The target is an HNH nuclease domain-containing protein, possibly a single domain of it.

Target sequence: MKYAKPKRINQVSKKRQEDNEIYKVIRQEFLSKEYNQKCFIEQCNKQATTIEHTRGRVGYADDWARENGITLFLDVRFWKPCCLEHNLELERNPELSKQYQLSRIHGGKKE

Starting nanobody, numbered sequentially along the chain: QVQLQESGGGLVQAGGSLRLSCAASGNGVSYLPFGWYRQAPGKEREFVAAIDPYGNTEYADSVKGRFTISRDNAKNTVYLQMNSLKPEDTAVYYCASNRSGYWGQGTQVTVSS

Folding the sequences together gives this model.
């Protein structure tokens, strides 16, 4: 029987969905650790509820990460525990970002 | 890549209420955190509230108990319900995400005494 192949209109979104599901799990684990309970920004006393991706989210940090399929989005070596306020502010406050030497690039090591 | 449009501002008497909306468009907006900032004349822009895709919220101390942030992912819209408004809440309100580094025109909220 000949069957017309369905369009793969969600090919990119399927990979993103998979990465997002992994992220949910490892995010919960990361934020459950005692040493990740506070926002990493000095003088901030808020509980950490999110991740600051200090090297961005796209691409790979090194050959090891590439060989293992671990994008920067999922590479916990470069995560910091963060409150929502600072997570949003770091994207648009270059003075604060520079103080912590964070990458403001988006997508791996580019903007 | 993420586009944000604020609306819902206006003139309201002290003690009144307003609901602001932020329409978001772009790839993957349902997975992003969003927030509200405000800027009064002669003051620096300040954080008001934030919400993430997992239901966590944060509020500035000055608005806790009066303002509620929420989101409707089916509409890609974030809301700020502002109750018990005070003249000190008068400002231009801006929507933001961690995937948009620009500021829009905002929406003016004016609270008369």

All structures and binding outcomes here are predictions, with no experimental measurements behind them.

## Candidate 1: N27F and Y54H

The substitutions are N27F and Y54H, and the predicted hold on the target is far looser than that of the baseline, the best design so far. Binder Asn27, in CDR1, only grazes target Arg16, whereas Tyr54, in CDR2, packs against target Lys24 and Arg27. Histidine offers those long side chains a smaller ring, but the variant has no reliable pose, and either substitution could be responsible.

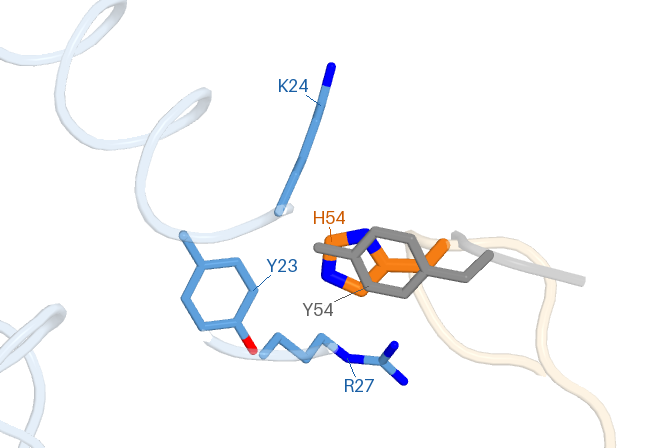
Y54H beside target Tyr23, Lys24 and Arg27, with the old side chain gray, the new one orange and target residues blue. These views use one predicted model apiece and draw its polar contacts as dashes; a bond that most other predictions lack is treated as absent in the text.

## Candidate 2: N56I

With N56I, predicted affinity is lower than the baseline's. Asn56, in CDR2, rests against target Thr49, while isoleucine only brushes Arg27, Thr49 and Leu84. Elsewhere, binder Pro33 gains packing on target Leu88, but binder Asn98 loses its hydrogen bond to target Asn87. A branched hydrocarbon may suit this partly polar spot poorly.

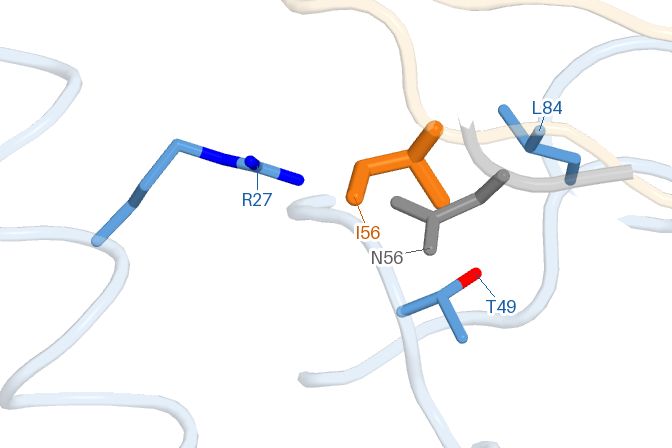
N56I near target Arg27, Thr49 and Leu84.

## Candidate 3: D52E and R99H

For D52E with R99H, the computed change in binding is a large decrease. Asp52, in CDR2, forms a salt bridge with target Arg27 and packs on Leu84. Arg99, in CDR3, lies against target Arg57 despite their like charges. Glutamate keeps the negative charge but reaches farther, and histidine should ease the repulsion, yet no dependable complex emerges.

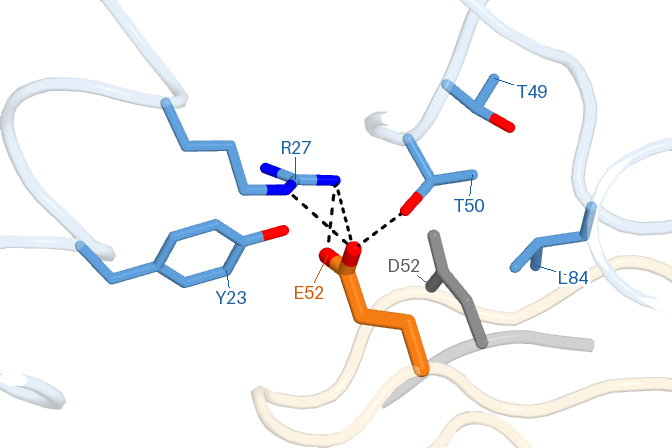
D52E among target Tyr23, Arg27, Thr49, Thr50 and Leu84.

## Candidate 4: S100P

The S100P variant shows better predicted binding and becomes the baseline. Ser100, in CDR3, makes a backbone hydrogen bond to target Arg92; proline instead packs on Glu91, and binder Asn98 gains packing on target Asn87. Proline restricts the backbone, so it may steady the loop against this target helix.

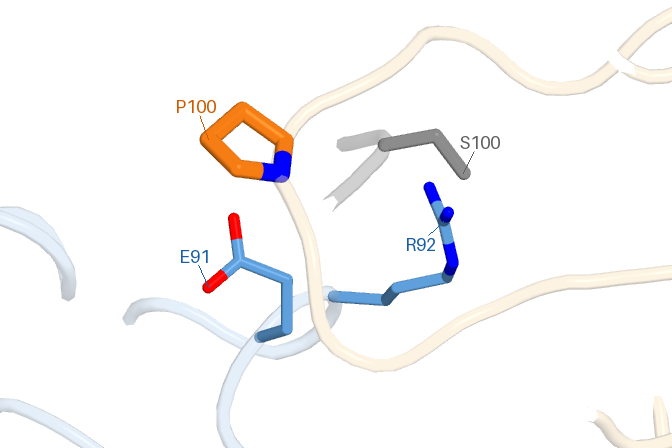
S100P beside target Glu91 and Arg92.

## Candidate 5: Y54D and R99G

When Y54D and R99G are combined, modelled binding worsens sharply, leaving the binder's placement uncertain. In the current baseline, Tyr54 packs on target Tyr23 and Arg27, while Arg99 touches target Arg57 and hydrogen-bonds through its backbone to Arg92. Aspartate gives up the aromatic surface and glycine makes CDR3 more flexible, so either could be costly.

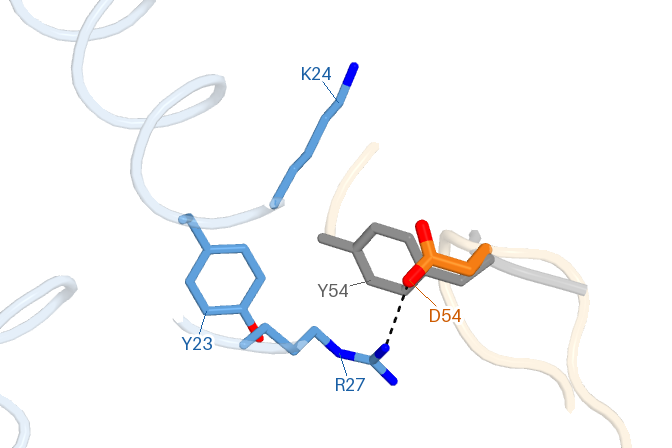
Y54D near target Tyr23, Lys24 and Arg27.

## Candidate 6: Y54Q and S97L

Here the substitutions are Y54Q and S97L, and the expected hold is much looser. Glutamine lacks the ring that Tyr54 lays against target Tyr23 and Arg27. Leucine adds bulk in CDR3, where the Ser97 backbone bonds to target Arg92. Without a trustworthy pose, their effects cannot be separated.

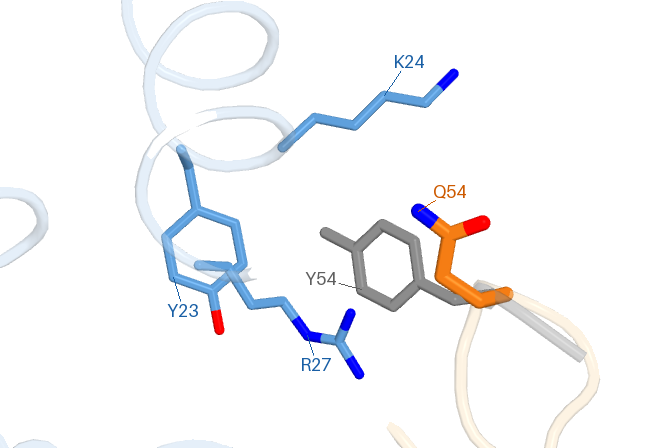
Y54Q, overlaid on the baseline pose, near target Tyr23, Lys24 and Arg27.

## Candidate 7: S97I and N98S

With S97I and N98S, predicted affinity is about the same, and the baseline stands. Ile97 keeps the backbone bond to target Arg92, an interaction that needs no particular side chain. Ser98 preserves the hydrogen bond to target Asn87, though not the packing. Binder Tyr37 gains contacts with target Glu89 and Arg92, and binder Pro33 with target Leu84, while binder Ala96 leaves Arg92. These shifts appear to balance.

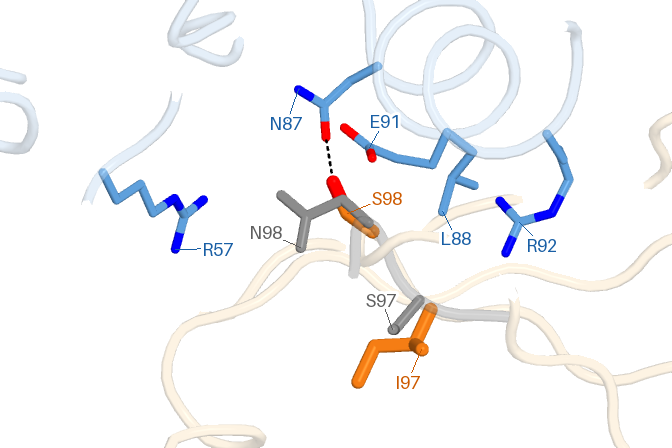
S97I and N98S near target Arg57, Asn87, Leu88, Glu91 and Arg92.

## Candidate 8: D52W and A96E

D52W with A96E gives a large decrease in computed binding and no convincing pose. Tryptophan cannot reproduce the salt bridge from Asp52 to target Arg27 and may crowd Leu84. Glutamate could in principle pair with target Arg92, but it needs more room than Ala96, which packs there in CDR3.

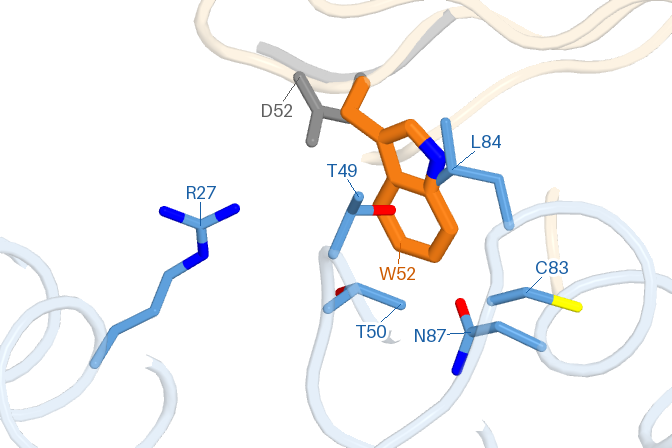
D52W, overlaid on the baseline pose, among target Arg27, Thr49, Thr50, Cys83, Leu84 and Asn87.

## Candidate 9: Y54H and Y102W

The variant carrying Y54H and Y102W shows far poorer predicted binding, with no settled placement. Tyr102, in CDR3, has no steady target contact, whereas Tyr54 packs on target Tyr23 and Arg27. As in candidate 1, histidine is paired with a substitution at a position with little contact, which suggests, without proving, that losing Tyr54 is the problem.

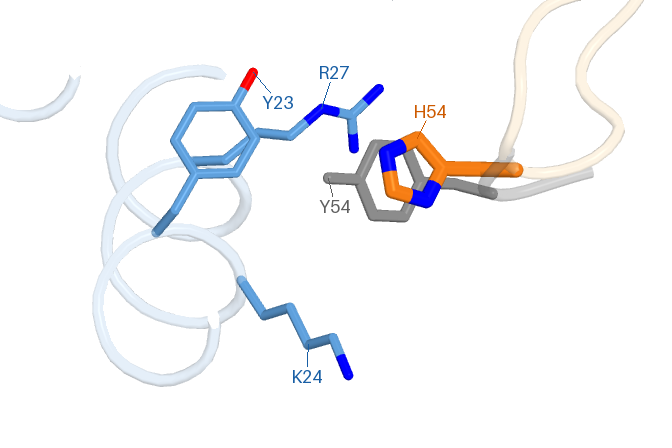
Y54H beside target Tyr23, Lys24 and Arg27.

## Candidate 10: N98A and G101R

With N98A and G101R, modelled binding worsens greatly and the complex is poorly defined. Alanine cannot make the side-chain hydrogen bond that Asn98 offers target Asn87. Gly101, in CDR3, bonds through its backbone to target Arg92, so arginine would bring bulk and like charge close to that residue.

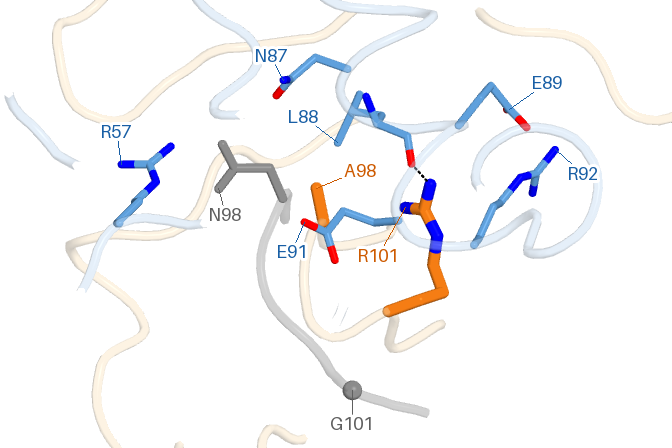
N98A and G101R near target Arg57, Asn87, Leu88, Glu89, Glu91 and Arg92.

## Candidate 11: N98R

The substitution is N98R alone, and the predicted hold is far looser. Asn98 both packs on and hydrogen-bonds to target Asn87, whereas the arginine variant yields no credible pose. Since serine was tolerated in candidate 7, this site probably needs a compact polar group rather than a long, charged one.

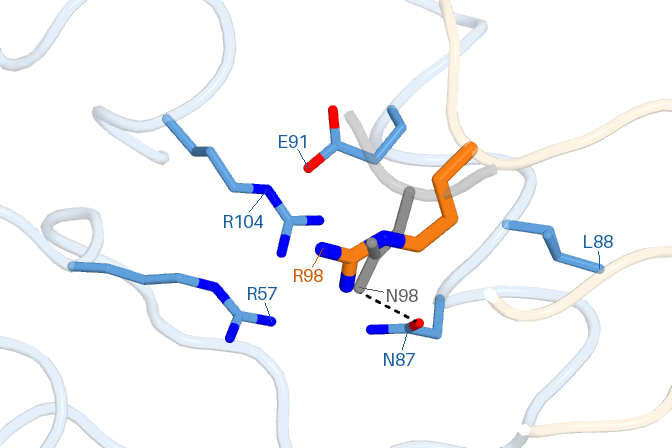
N98R among target Arg57, Asn87, Leu88, Glu91 and Arg104.

## Candidate 12: D52N

With D52N, expected affinity is essentially the same, so the baseline is retained. Asparagine gives up the salt bridge to target Arg27 but hydrogen-bonds to the Thr49 backbone and still packs on Leu84. Binder Asn56 now bonds to target Arg27, and binder Tyr37 to target Glu89. Size and polarity seem to matter more than charge at position 52.

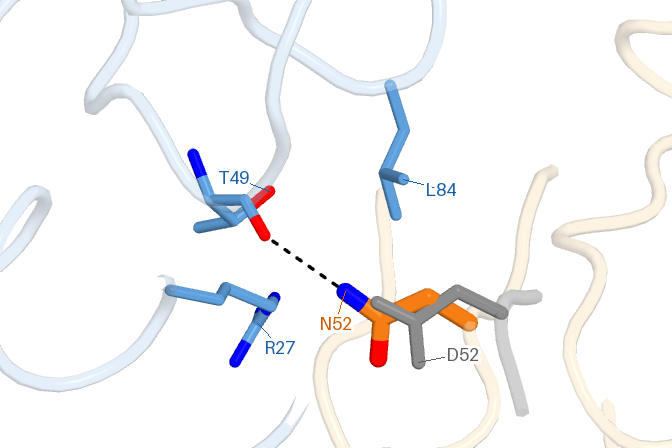
D52N beside target Arg27, Thr49 and Leu84.

## Candidate 13: D52F and S97W

For D52F with S97W, the computed change is a steep decrease in binding, and the pose is unresolved. Phenylalanine removes the polar group that binder position 52 presents to target Arg27. Tryptophan may be too large for the Ser97 backbone to stay near target Arg92. Either ring could disrupt the fit.

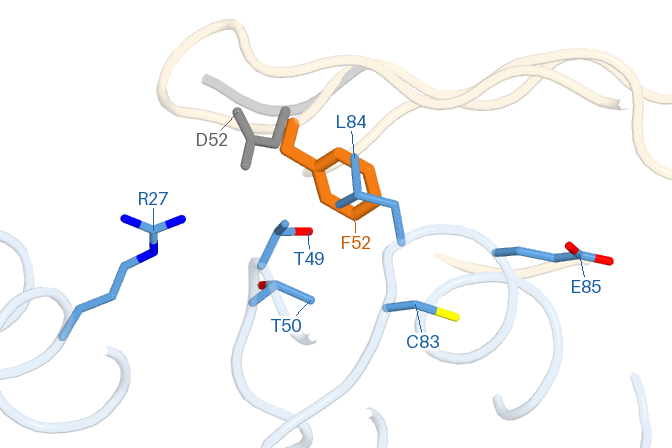
D52F, overlaid on the baseline pose, among target Arg27, Thr49, Thr50, Cys83, Leu84 and Glu85.

## Candidate 14: N98T and P100S

The N98T and P100S variant shows much poorer predicted binding and cannot be placed reliably. Restoring serine removes the proline that packs on target Glu91. Threonine could still hydrogen-bond to target Asn87, but its branch may fit badly. The starting design has a defined pose with Ser100, so the reversion alone is an unlikely explanation.

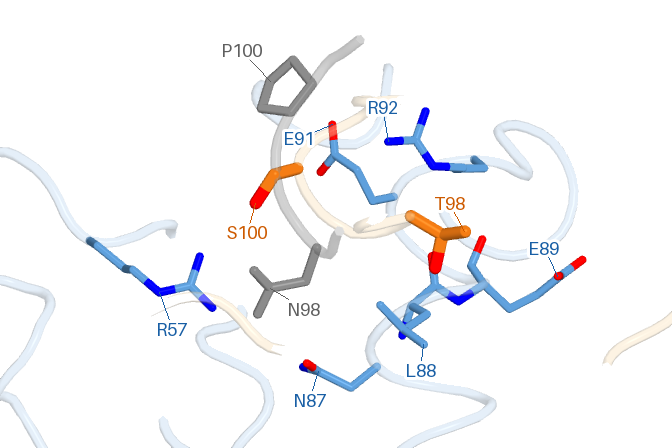
N98T and P100S near target Arg57, Asn87, Leu88, Glu89, Glu91 and Arg92.

## Candidate 15: P33N and D52N

With P33N and D52N together, modelled binding improves, and both join S100P in the baseline. Pro33, in CDR1, only skims target Leu84, Asn87 and Leu88; asparagine hydrogen-bonds to Thr50 and Asn87 and packs on Leu84. Asn52 again trades the salt bridge for a bond to the target Thr49 backbone. Binder Tyr37 gains packing on target Leu88, while binder Asn98 loses its packing on target Asn87. Because D52N alone was neutral, the gain likely comes from Asn33, possibly in cooperation with Asn52.

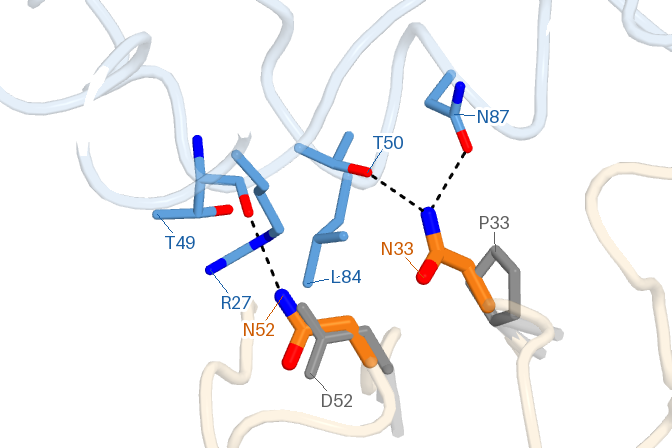
P33N and D52N among target Arg27, Thr49, Thr50, Leu84 and Asn87.

## Candidate 16: G26S

The substitution is G26S, and the predicted hold is neither appreciably tighter nor looser. Neither glycine nor serine makes a lasting target contact from this CDR1 position, and the baseline is kept.

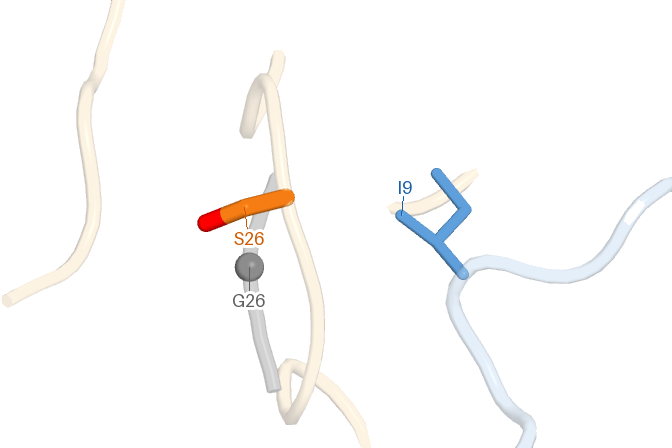
G26S with target Ile9.

## What the predictions favor

The best design is candidate 15, which carries P33N, D52N and S100P and is predicted to bind far better than the starting nanobody.

Final sequence: QVQLQESGGGLVQAGGSLRLSCAASGNGVSYLNFGWYRQAPGKEREFVAAINPYGNTEYADSVKGRFTISRDNAKNTVYLQMNSLKPEDTAVYYCASNRPGYWGQGTQVTVSS

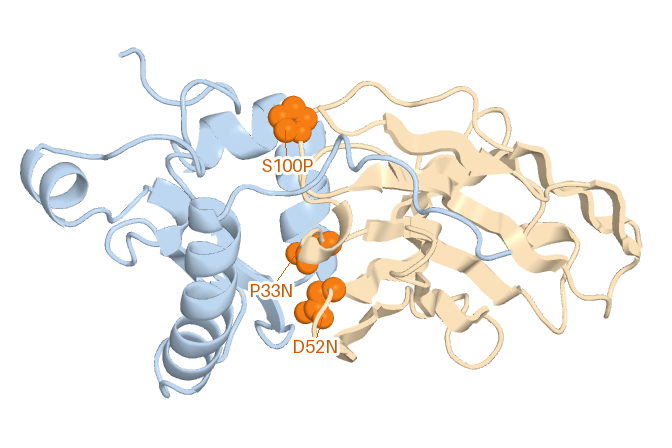
The final complex, with the target pale blue, the binder pale orange and side chains that differ from the start as orange spheres.

The predictions favor compact polar side chains at binder positions 33, 52, 56 and 98, hydrogen-bonding to target Arg27, Thr49, Thr50 and Asn87. They also favor proline at 100 and a CDR3 whose backbone meets target Arg92 at positions 97, 99 and 101. Tyr54 appears worth keeping against target Tyr23, Lys24 and Arg27, although it was never replaced alone.

Several untested binder residues complete the modelled interface. Glu58 forms a salt bridge with target Lys46, while Tyr31, Tyr37, Phe47, Ala50 and Trp103 pack on target Asn20, Leu88, Glu85, Leu84 and Arg92, respectively.

The clearest substitutions to avoid are isoleucine at 56 and arginine at 98. Larger side chains at 52 and added bulk at 96 or 101 also look unfavorable, though that evidence comes only from paired substitutions.